Editing a minibinder against a glutathione S-transferase domain

The target, a glutathione S-transferase C-terminal domain-containing protein from Sphingomonadales: MAGFGSYDRVMDTLDGCLSSRDYVCGKRFTMADVYVGAAVDWGLQFETMPARDSFAAYAKRLRARDAYKRSTGAAGG

The starting binder, 80 residues long: SSEELEKLEKFFDEMAGDAIKEAAKSSKNSKERKEALKVPKSLRELVASFFSAMAKKYGMKNMLVIFKKFVKKYDDEIEN

Computed backbone of the complex, before any changes:
């Protein structure tokens, strides 16, 4: 038994997923990215997730969407 | 803090609207639209973990209020 908890397994799964895809389900932004995107964006900001390259690239893609910019008020701020 | 909760609620509101519009553009049938609105099973554990962490940080009651509003809205979009 090599694993030391479900958290590491989930991080490896997400890393594999996002290393080969723009979004969770493929090339298209879906509702899955709303849920997973919240977890990743907040997790990276609060350092509760490892700062893997795939996660950072994913967060950057989400932050480029107009809806994200509207949600943060980034234009005003 | 209420400012952080407001950001989370606004994030869900704006980004869910974005995802629903994307599904409507690409889907020719209700099944494809419904699938585009679902979290893959392999990642549901991550989402549950995130909710738990936020509930610990901001309070379970506050998080349930936000999630109930969002889940209700999401269920209405799927059923219709």
């Amino acid at each position: 038994m090599a694993g030391f908890g479900s958290y590491d397994r989930v991080m490896d799964t997400l890393d594999g997923c996002l290393s080969s895809r723009d979004y969770v389900c493929g090339k298209r932004f879906t509702m899955a990215d709303v849920y997973v995107g919240a977890a990743v964006d907040w997790g990276l900001q609060f350092e509760t997730m490892p700062a893997r390259d795939s996660f950072a690239a994913y967060a950057k893609r989400l932050r480029a969407r107009d809806a994200y910019k509207r949600s943060t008020g980034a234009a005003g701020g | 803090s209420s400012e952080e909760l407001e950001k989370l609620e606004k994030f869900f509101d704006e980004m869910a609207g974005d995802a629903i519009k994307e599904a409507a553009k690409s889907s020719k049938n209700s099944k494809e639209r419904k699938e585009a609105l679902k979290v893959p099973k392999s990642l549901r554990e991550l989402v549950a973990s995130f909710f738990s962490a936020m509930a610990k940080k901001y309070g379970m009651k506050n998080m349930l209020v936000i999630f109930k509003k969002f889940v209700k809205k999401y269920d209405d979009e799927i059923e219709n």

The site is mostly helical. Target Met31, Val34, Tyr35, Ala38 and Trp42 form a largely nonpolar stretch, flanked by Val10 and by Phe29, Arg65 and Arg70. The binder meets it chiefly with helices 1 and 3. Every structure and binding outcome here is computed, not measured. Each mutant is compared with the parent, the best design so far.

1. Problem: What do A48R and A53R do in helix 3? Solution: The mutant scores about level with the parent, which stays. Neither alanine steadily touches the target. Binder Arg48 doesn't either, and Arg53 only grazes target Thr48, so the new charges seem to find little to pair with.

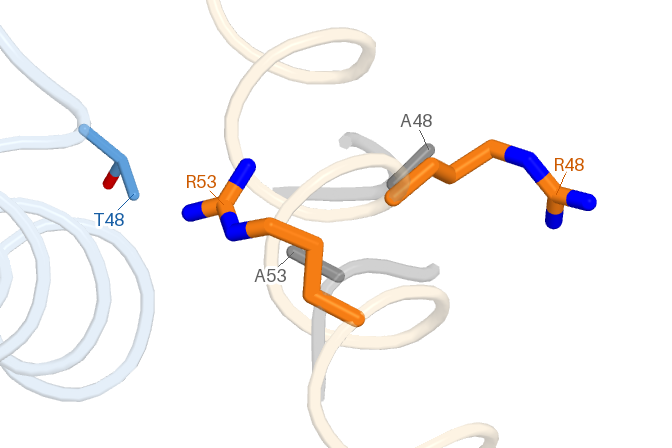
A48R and A53R with target Thr48, showing old side chains in gray, new ones in orange and target residues in blue. Throughout, dashed lines are the polar contacts of just the one model drawn; the description keeps to bonds found in a majority of the models.

2. Problem: How do K10R and Y74M fare? Solution: Predicted binding is essentially unchanged, and neither edit is kept. Binder residue 10 still lies against target Ser71, while its hydrogen bond moves from the backbone of Arg70 to that of Ser71. In helix 4, methionine covers target Met31 as tyrosine did. Both look like even trades.

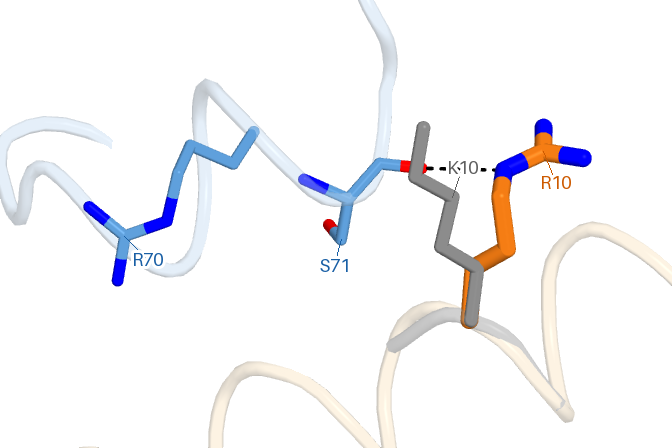
K10R with target Arg70 and Ser71.

3. Problem: What follows from D18Q with Y74L? Solution: The pair is predicted to strengthen binding, and the mutant becomes the parent. In helix 1, Gln18 gives up the aspartate's salt bridge to target Arg65 but stays against Phe29 and Ala67. Binder Leu74 touches target Tyr35 as well as Met31. A neutral side chain may suit the nonpolar neighbors of position 18, though neither edit can be credited alone.

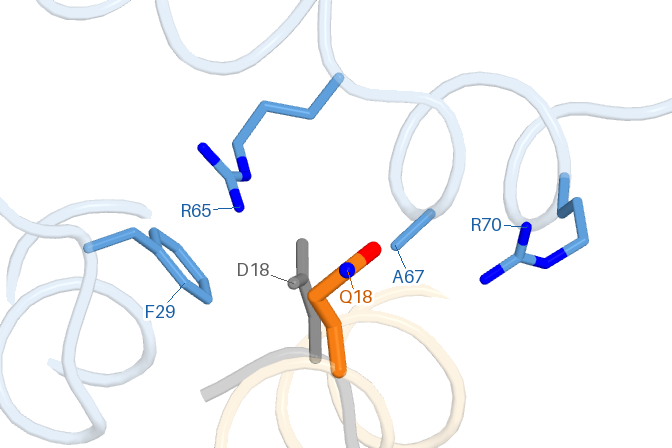
D18Q with target Phe29, Arg65, Ala67 and Arg70.

4. Problem: How does A36Y combine with A53R? Solution: The mutant is disfavored by the calculation and set aside. Neither alanine has a steady contact in the parent. Binder Tyr36, in helix 2, brushes target Arg28, Thr30 and Met31, and Arg53 brushes Tyr7 and Thr48. The pose shifts, and binder Arg44 loses target Tyr35. Since A53R was tolerated earlier, the bulky tyrosine is the likelier cause.

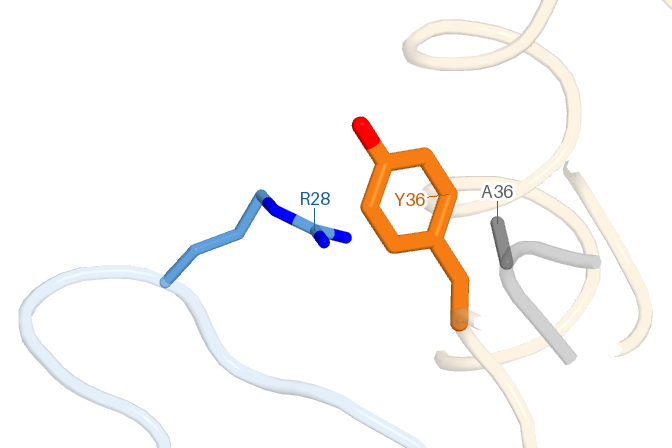
A36Y with target Arg28.

5. Problem: What happens with E14Y and R44K? Solution: They are predicted to destabilize the complex severely, so the parent stands. In helix 1, Tyr14 keeps the glutamate's neighbors, target Ala67, Arg70 and Ser71, but cannot form its salt bridge to Arg70. In helix 3, Lys44 loses the arginine's contact with target Tyr35, and the pose shifts. Either edit could be responsible.

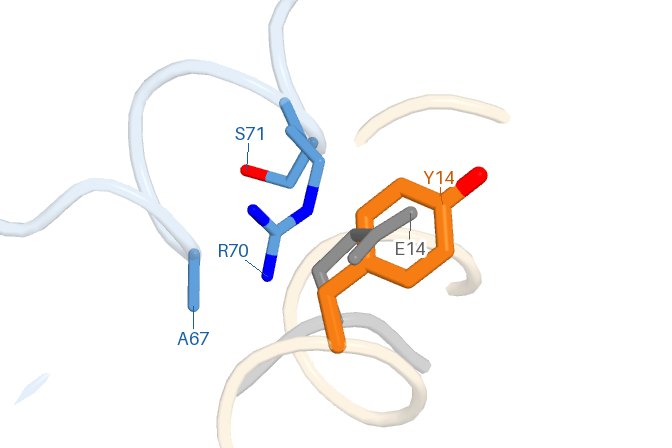
E14Y with target Ala67, Arg70 and Ser71.

6. Problem: What is the effect of M54I, Y58A and L74M? Solution: This mutant scores above the parent and replaces it. In helix 3, Met54 touched only target Trp42, whereas Ile54 also reaches Gly43, Phe46 and Thr48. Binder Ala58 rests on target Phe46, giving up the tyrosine's hydrogen bond to that backbone and its contact with Thr48. Binder Met74 keeps target Met31 but loses Tyr35. Trimming residue 58 may let the branched isoleucine settle in, but the edits are not tested separately.

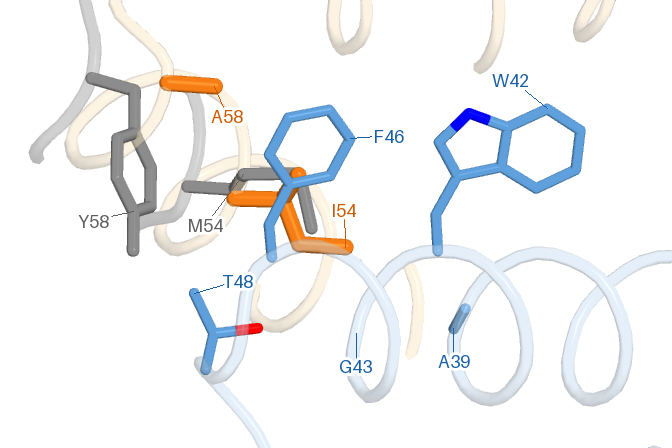
M54I and Y58A with target Ala39, Trp42, Gly43, Phe46 and Thr48.

7. Problem: How does helix 1 respond to M15V and A16M? Solution: The mutant is far less likely to bind, by the model, and is dropped. Binder Met15 sat among target Phe29, Val34, Leu62, Ala67 and Tyr68, with Ala16 against Met31. In a different pose, Val15 meets target Tyr35 and Met16 meets Ala32, Tyr35 and Val36. Valine may be too short for the pocket, or methionine too long for position 16.

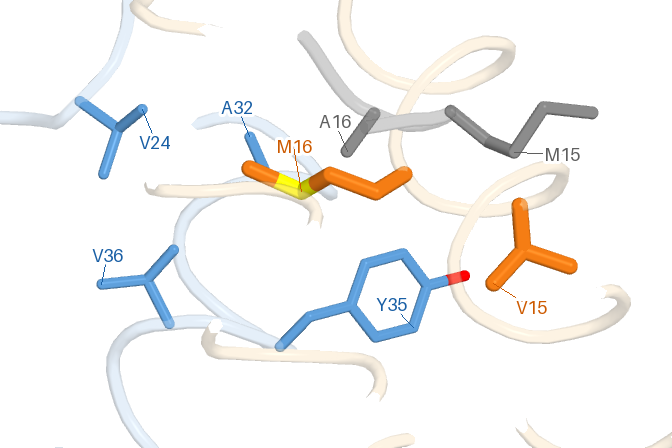
M15V and A16M, with the binders overlaid, beside target Val24, Ala32, Tyr35 and Val36.

8. Problem: What comes of K41D and V71A? Solution: The calculation has no clear preference, and the parent remains. Binder residue 41 has no steady target contact with either charge. In helix 4, Ala71 still reaches target Tyr35, suggesting that a small side chain suffices there.

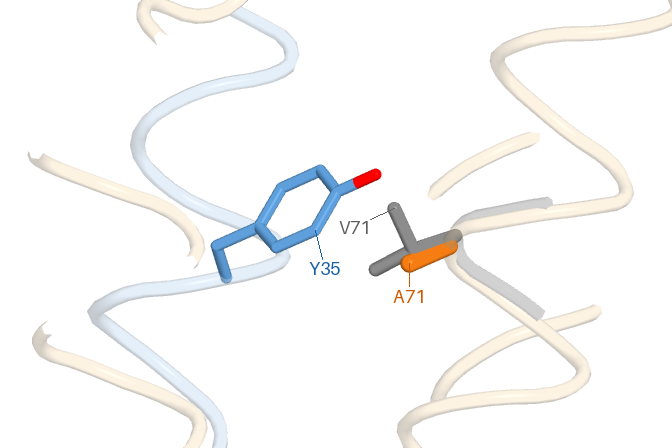
V71A with target Tyr35.

9. Problem: Where do E4Y and K10R leave the design? Solution: Predicted stability barely moves, and the edits are not carried forward. Binder Tyr4 trades the glutamate's hydrogen bonds with target Trp42 and Gln45 for packing against Trp42, still touching Phe46. Binder Arg10 adds target Ala74 to Ser71. Aromatic contact may offset the lost bonds.

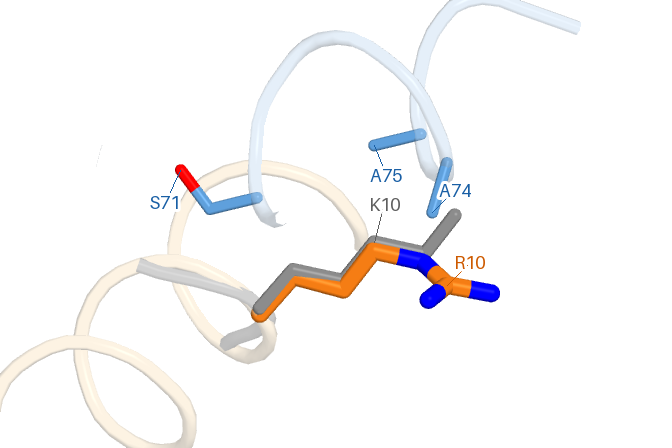
K10R with target Ser71, Ala74 and Ala75.

10. Problem: What about V39W, V47M and F50Y? Solution: The mutant scores far below the parent and is discarded. The model cannot place it reliably, so its contacts are unknown. In the parent, binder Val39, in a loop, touches target Met31, Ala32 and Tyr35. In helix 3, Val47 meets target Tyr35 and Val36, and Phe50 lies among Tyr7, Val10, Met11, Leu14 and Ala39. Extra bulk or a hydroxyl may fit these mostly nonpolar surfaces poorly.

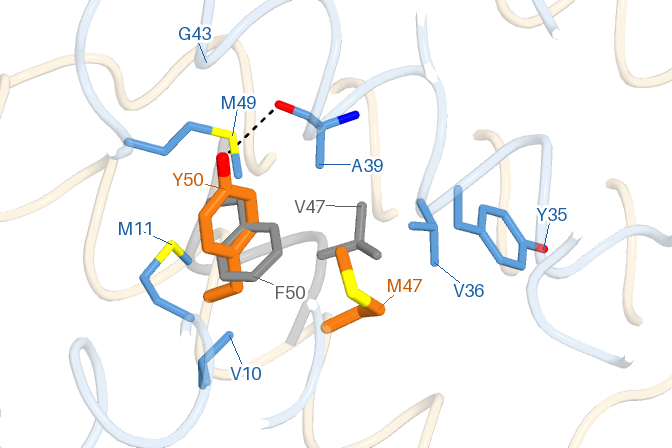
F50Y and V47M with target Val10, Met11, Tyr35, Val36, Ala39, Gly43 and Met49.

11. Problem: How do M15F and F51V perform? Solution: They are predicted to weaken binding sharply and are not kept. Binder Phe15 touches the same target residues as the methionine. In helix 3, Val51 keeps target Ala39 but exchanges Ala38 for Tyr35, while binder Glu4 loses Trp42, Gln45 and Phe46 on the target. A rigid ring at 15 or a gap at 51 could unsettle the fit.

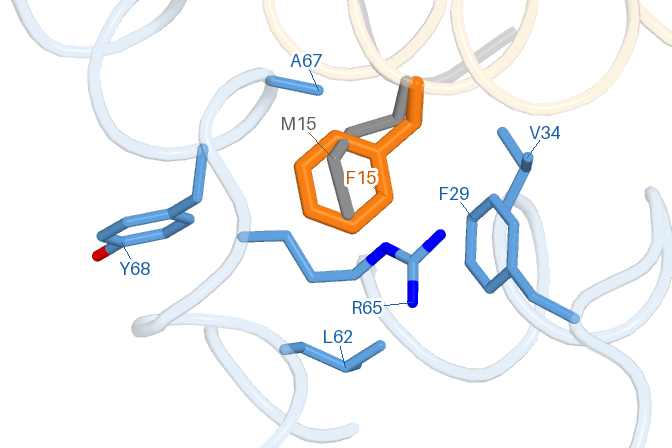
M15F with target Phe29, Val34, Leu62, Arg65, Ala67 and Tyr68.

12. Problem: What do A24E and F67L bring? Solution: The mutant is favored by the calculation and becomes the parent. Binder residue 24, in helix 1, has no steady target contact before or after. In helix 4, Leu67 meets target Tyr35 as phenylalanine did. Binder Phe70 gains target Val34, while binder Ser26 loses a hydrogen bond to target Arg28. These contacts do not clearly explain the gain.

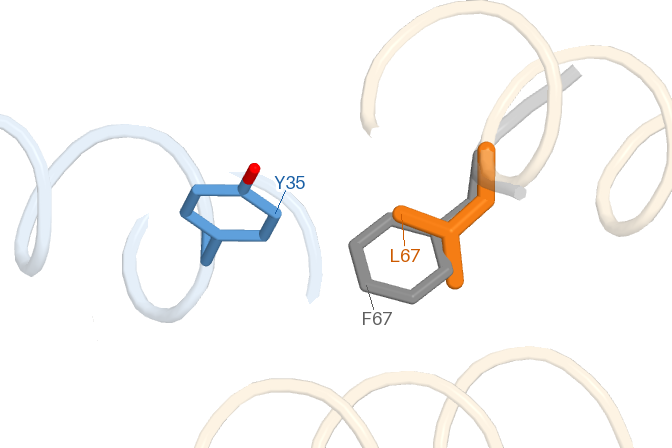
F67L with target Tyr35.

13. Problem: What results from E4Y with E14W? Solution: The calculation strongly disfavors the mutant, and the parent stays. No dependable pose emerges. The edits remove binder Glu4, hydrogen-bonded to target Trp42 and Gln45, and binder Glu14, paired with target Arg70. E4Y was tolerated on an earlier parent, which casts suspicion on the large tryptophan.

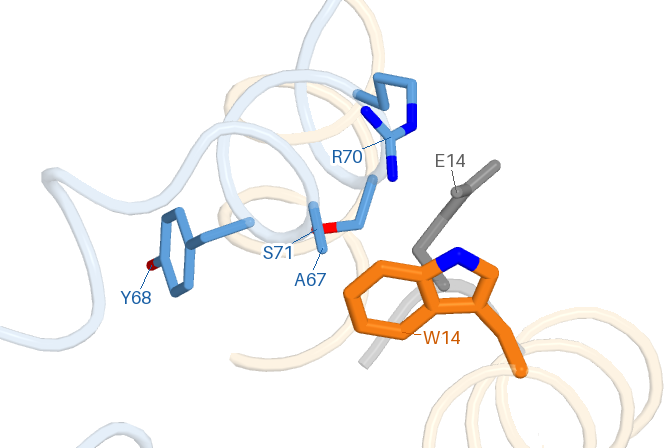
E14W, with the designs overlaid, beside target Ala67, Tyr68, Arg70 and Ser71.

14. Problem: How does helix 3 take L46F and V47F? Solution: The complex is predicted to be much less stable, so both edits are dropped. Binder Phe46 adds target Met11 to Val10, and Phe47 keeps Tyr35 while exchanging Val36 for Ala38 and Ala39. Meanwhile binder Phe50 loses target Val10, and binder Leu67 loses target Tyr35. The rings may crowd out their neighbors despite reaching more of the target themselves.

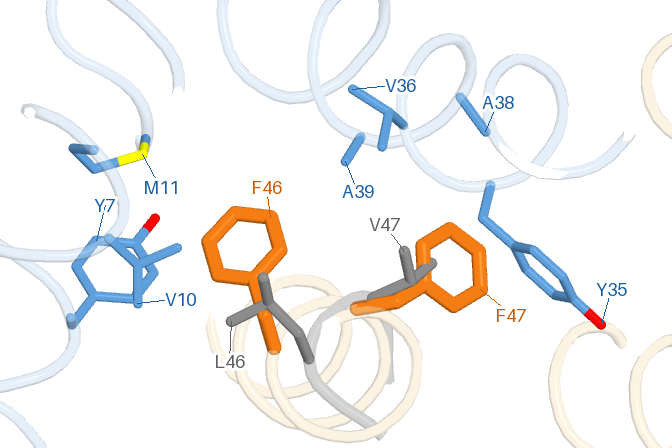
L46F and V47F with target Tyr7, Val10, Met11, Tyr35, Val36, Ala38 and Ala39.

15. Problem: What do E4Q and E14F change? Solution: The mutant scores on a par with the parent, which is retained. Binder Gln4 preserves the hydrogen bonds to target Trp42 and Gln45. Binder Phe14 loses the salt bridge but still lies against target Ala67, Arg70 and Ser71, and adds Ala74. The bridge therefore seems replaceable, and its loss alone is unlikely to explain the E14Y and E14W mutants.

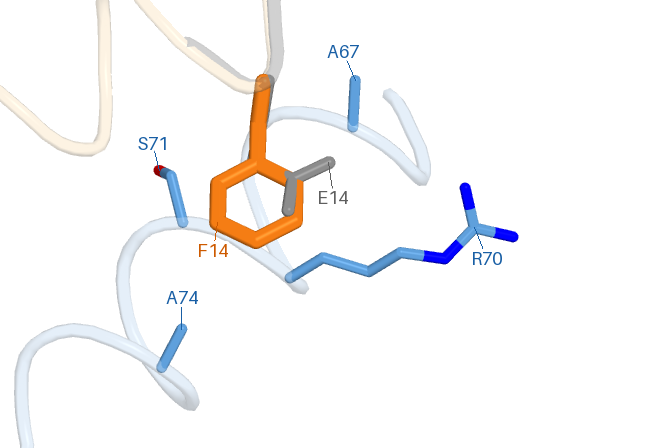
E14F with target Ala67, Arg70, Ser71 and Ala74.

16. Problem: What is the outcome of L8W, A16M and Q18M? Solution: Predicted binding is far weaker, and the parent stands. The mutant has no trustworthy pose to inspect. In the parent's helix 1, Leu8 touches target Trp42, Ala16 touches Met31, and Gln18 touches Phe29 and Ala67. Both mutants containing A16M fare badly, hinting at limited room there, though that edit is never isolated.

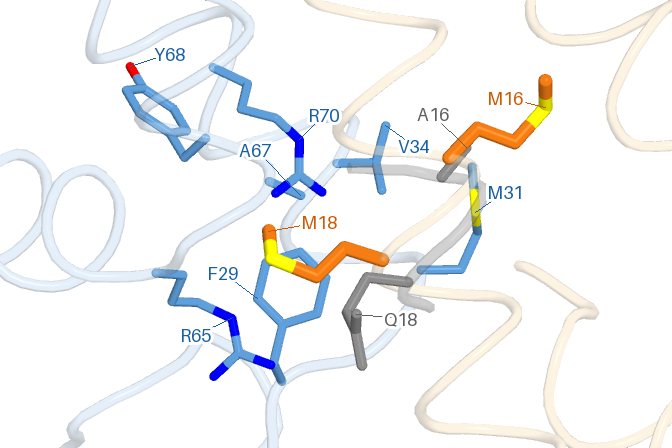
Q18M and A16M with target Phe29, Met31, Val34, Arg65, Ala67, Tyr68 and Arg70.

The best design overall is mutant 12, which scores far above the start and has a confidently modelled interface. Its net edits are D18Q, A24E, M54I, Y58A, F67L and Y74M.

Its sequence: SSEELEKLEKFFDEMAGQAIKEAEKSSKNSKERKEALKVPKSLRELVASFFSAIAKKAGMKNMLVILKKFVKKMDDEIEN

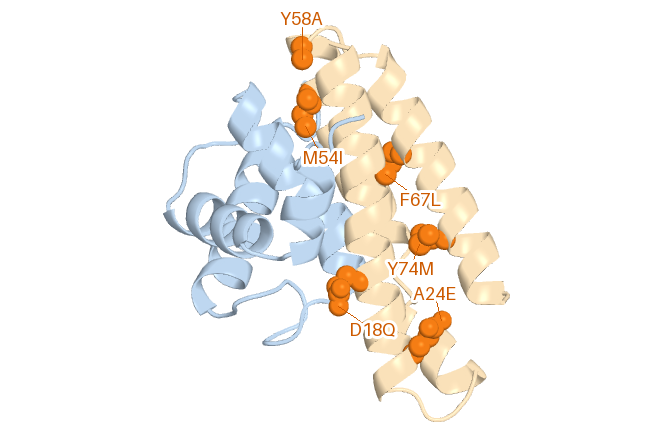
The final complex, with the target pale blue, the binder pale orange and side chains that differ from the start as orange spheres.

Against this target, the predictions favor a nonpolar core of carefully matched sizes. In helix 1, binder Phe11 and Phe12 cover target Val34 and Ala38, and flexible Met15 fills the pocket by Phe29 and Tyr68, with small Ala16 against Met31. In helix 3, binder Leu46 and Val47 sit beside the rings of Phe50 and Phe51, spanning target Val10 and Tyr35 through Ala39. Binder Ile54 with Ala58 suits the patch around target Phe46, and binder Leu67 and Met74 lie on target Tyr35 and Met31.

The rim appears more forgiving. Binder position 4 accepts glutamate, glutamine or, in one pairing, tyrosine; 10 takes lysine or arginine; 14 takes glutamate or phenylalanine; and 18 does well with neutral glutamine. The predictions argue against replacing Met15, shrinking Phe51, adding bulk at 16, 36, 39, 46 or 47, and putting tyrosine or tryptophan at 14, although each warning comes from edits made in combination.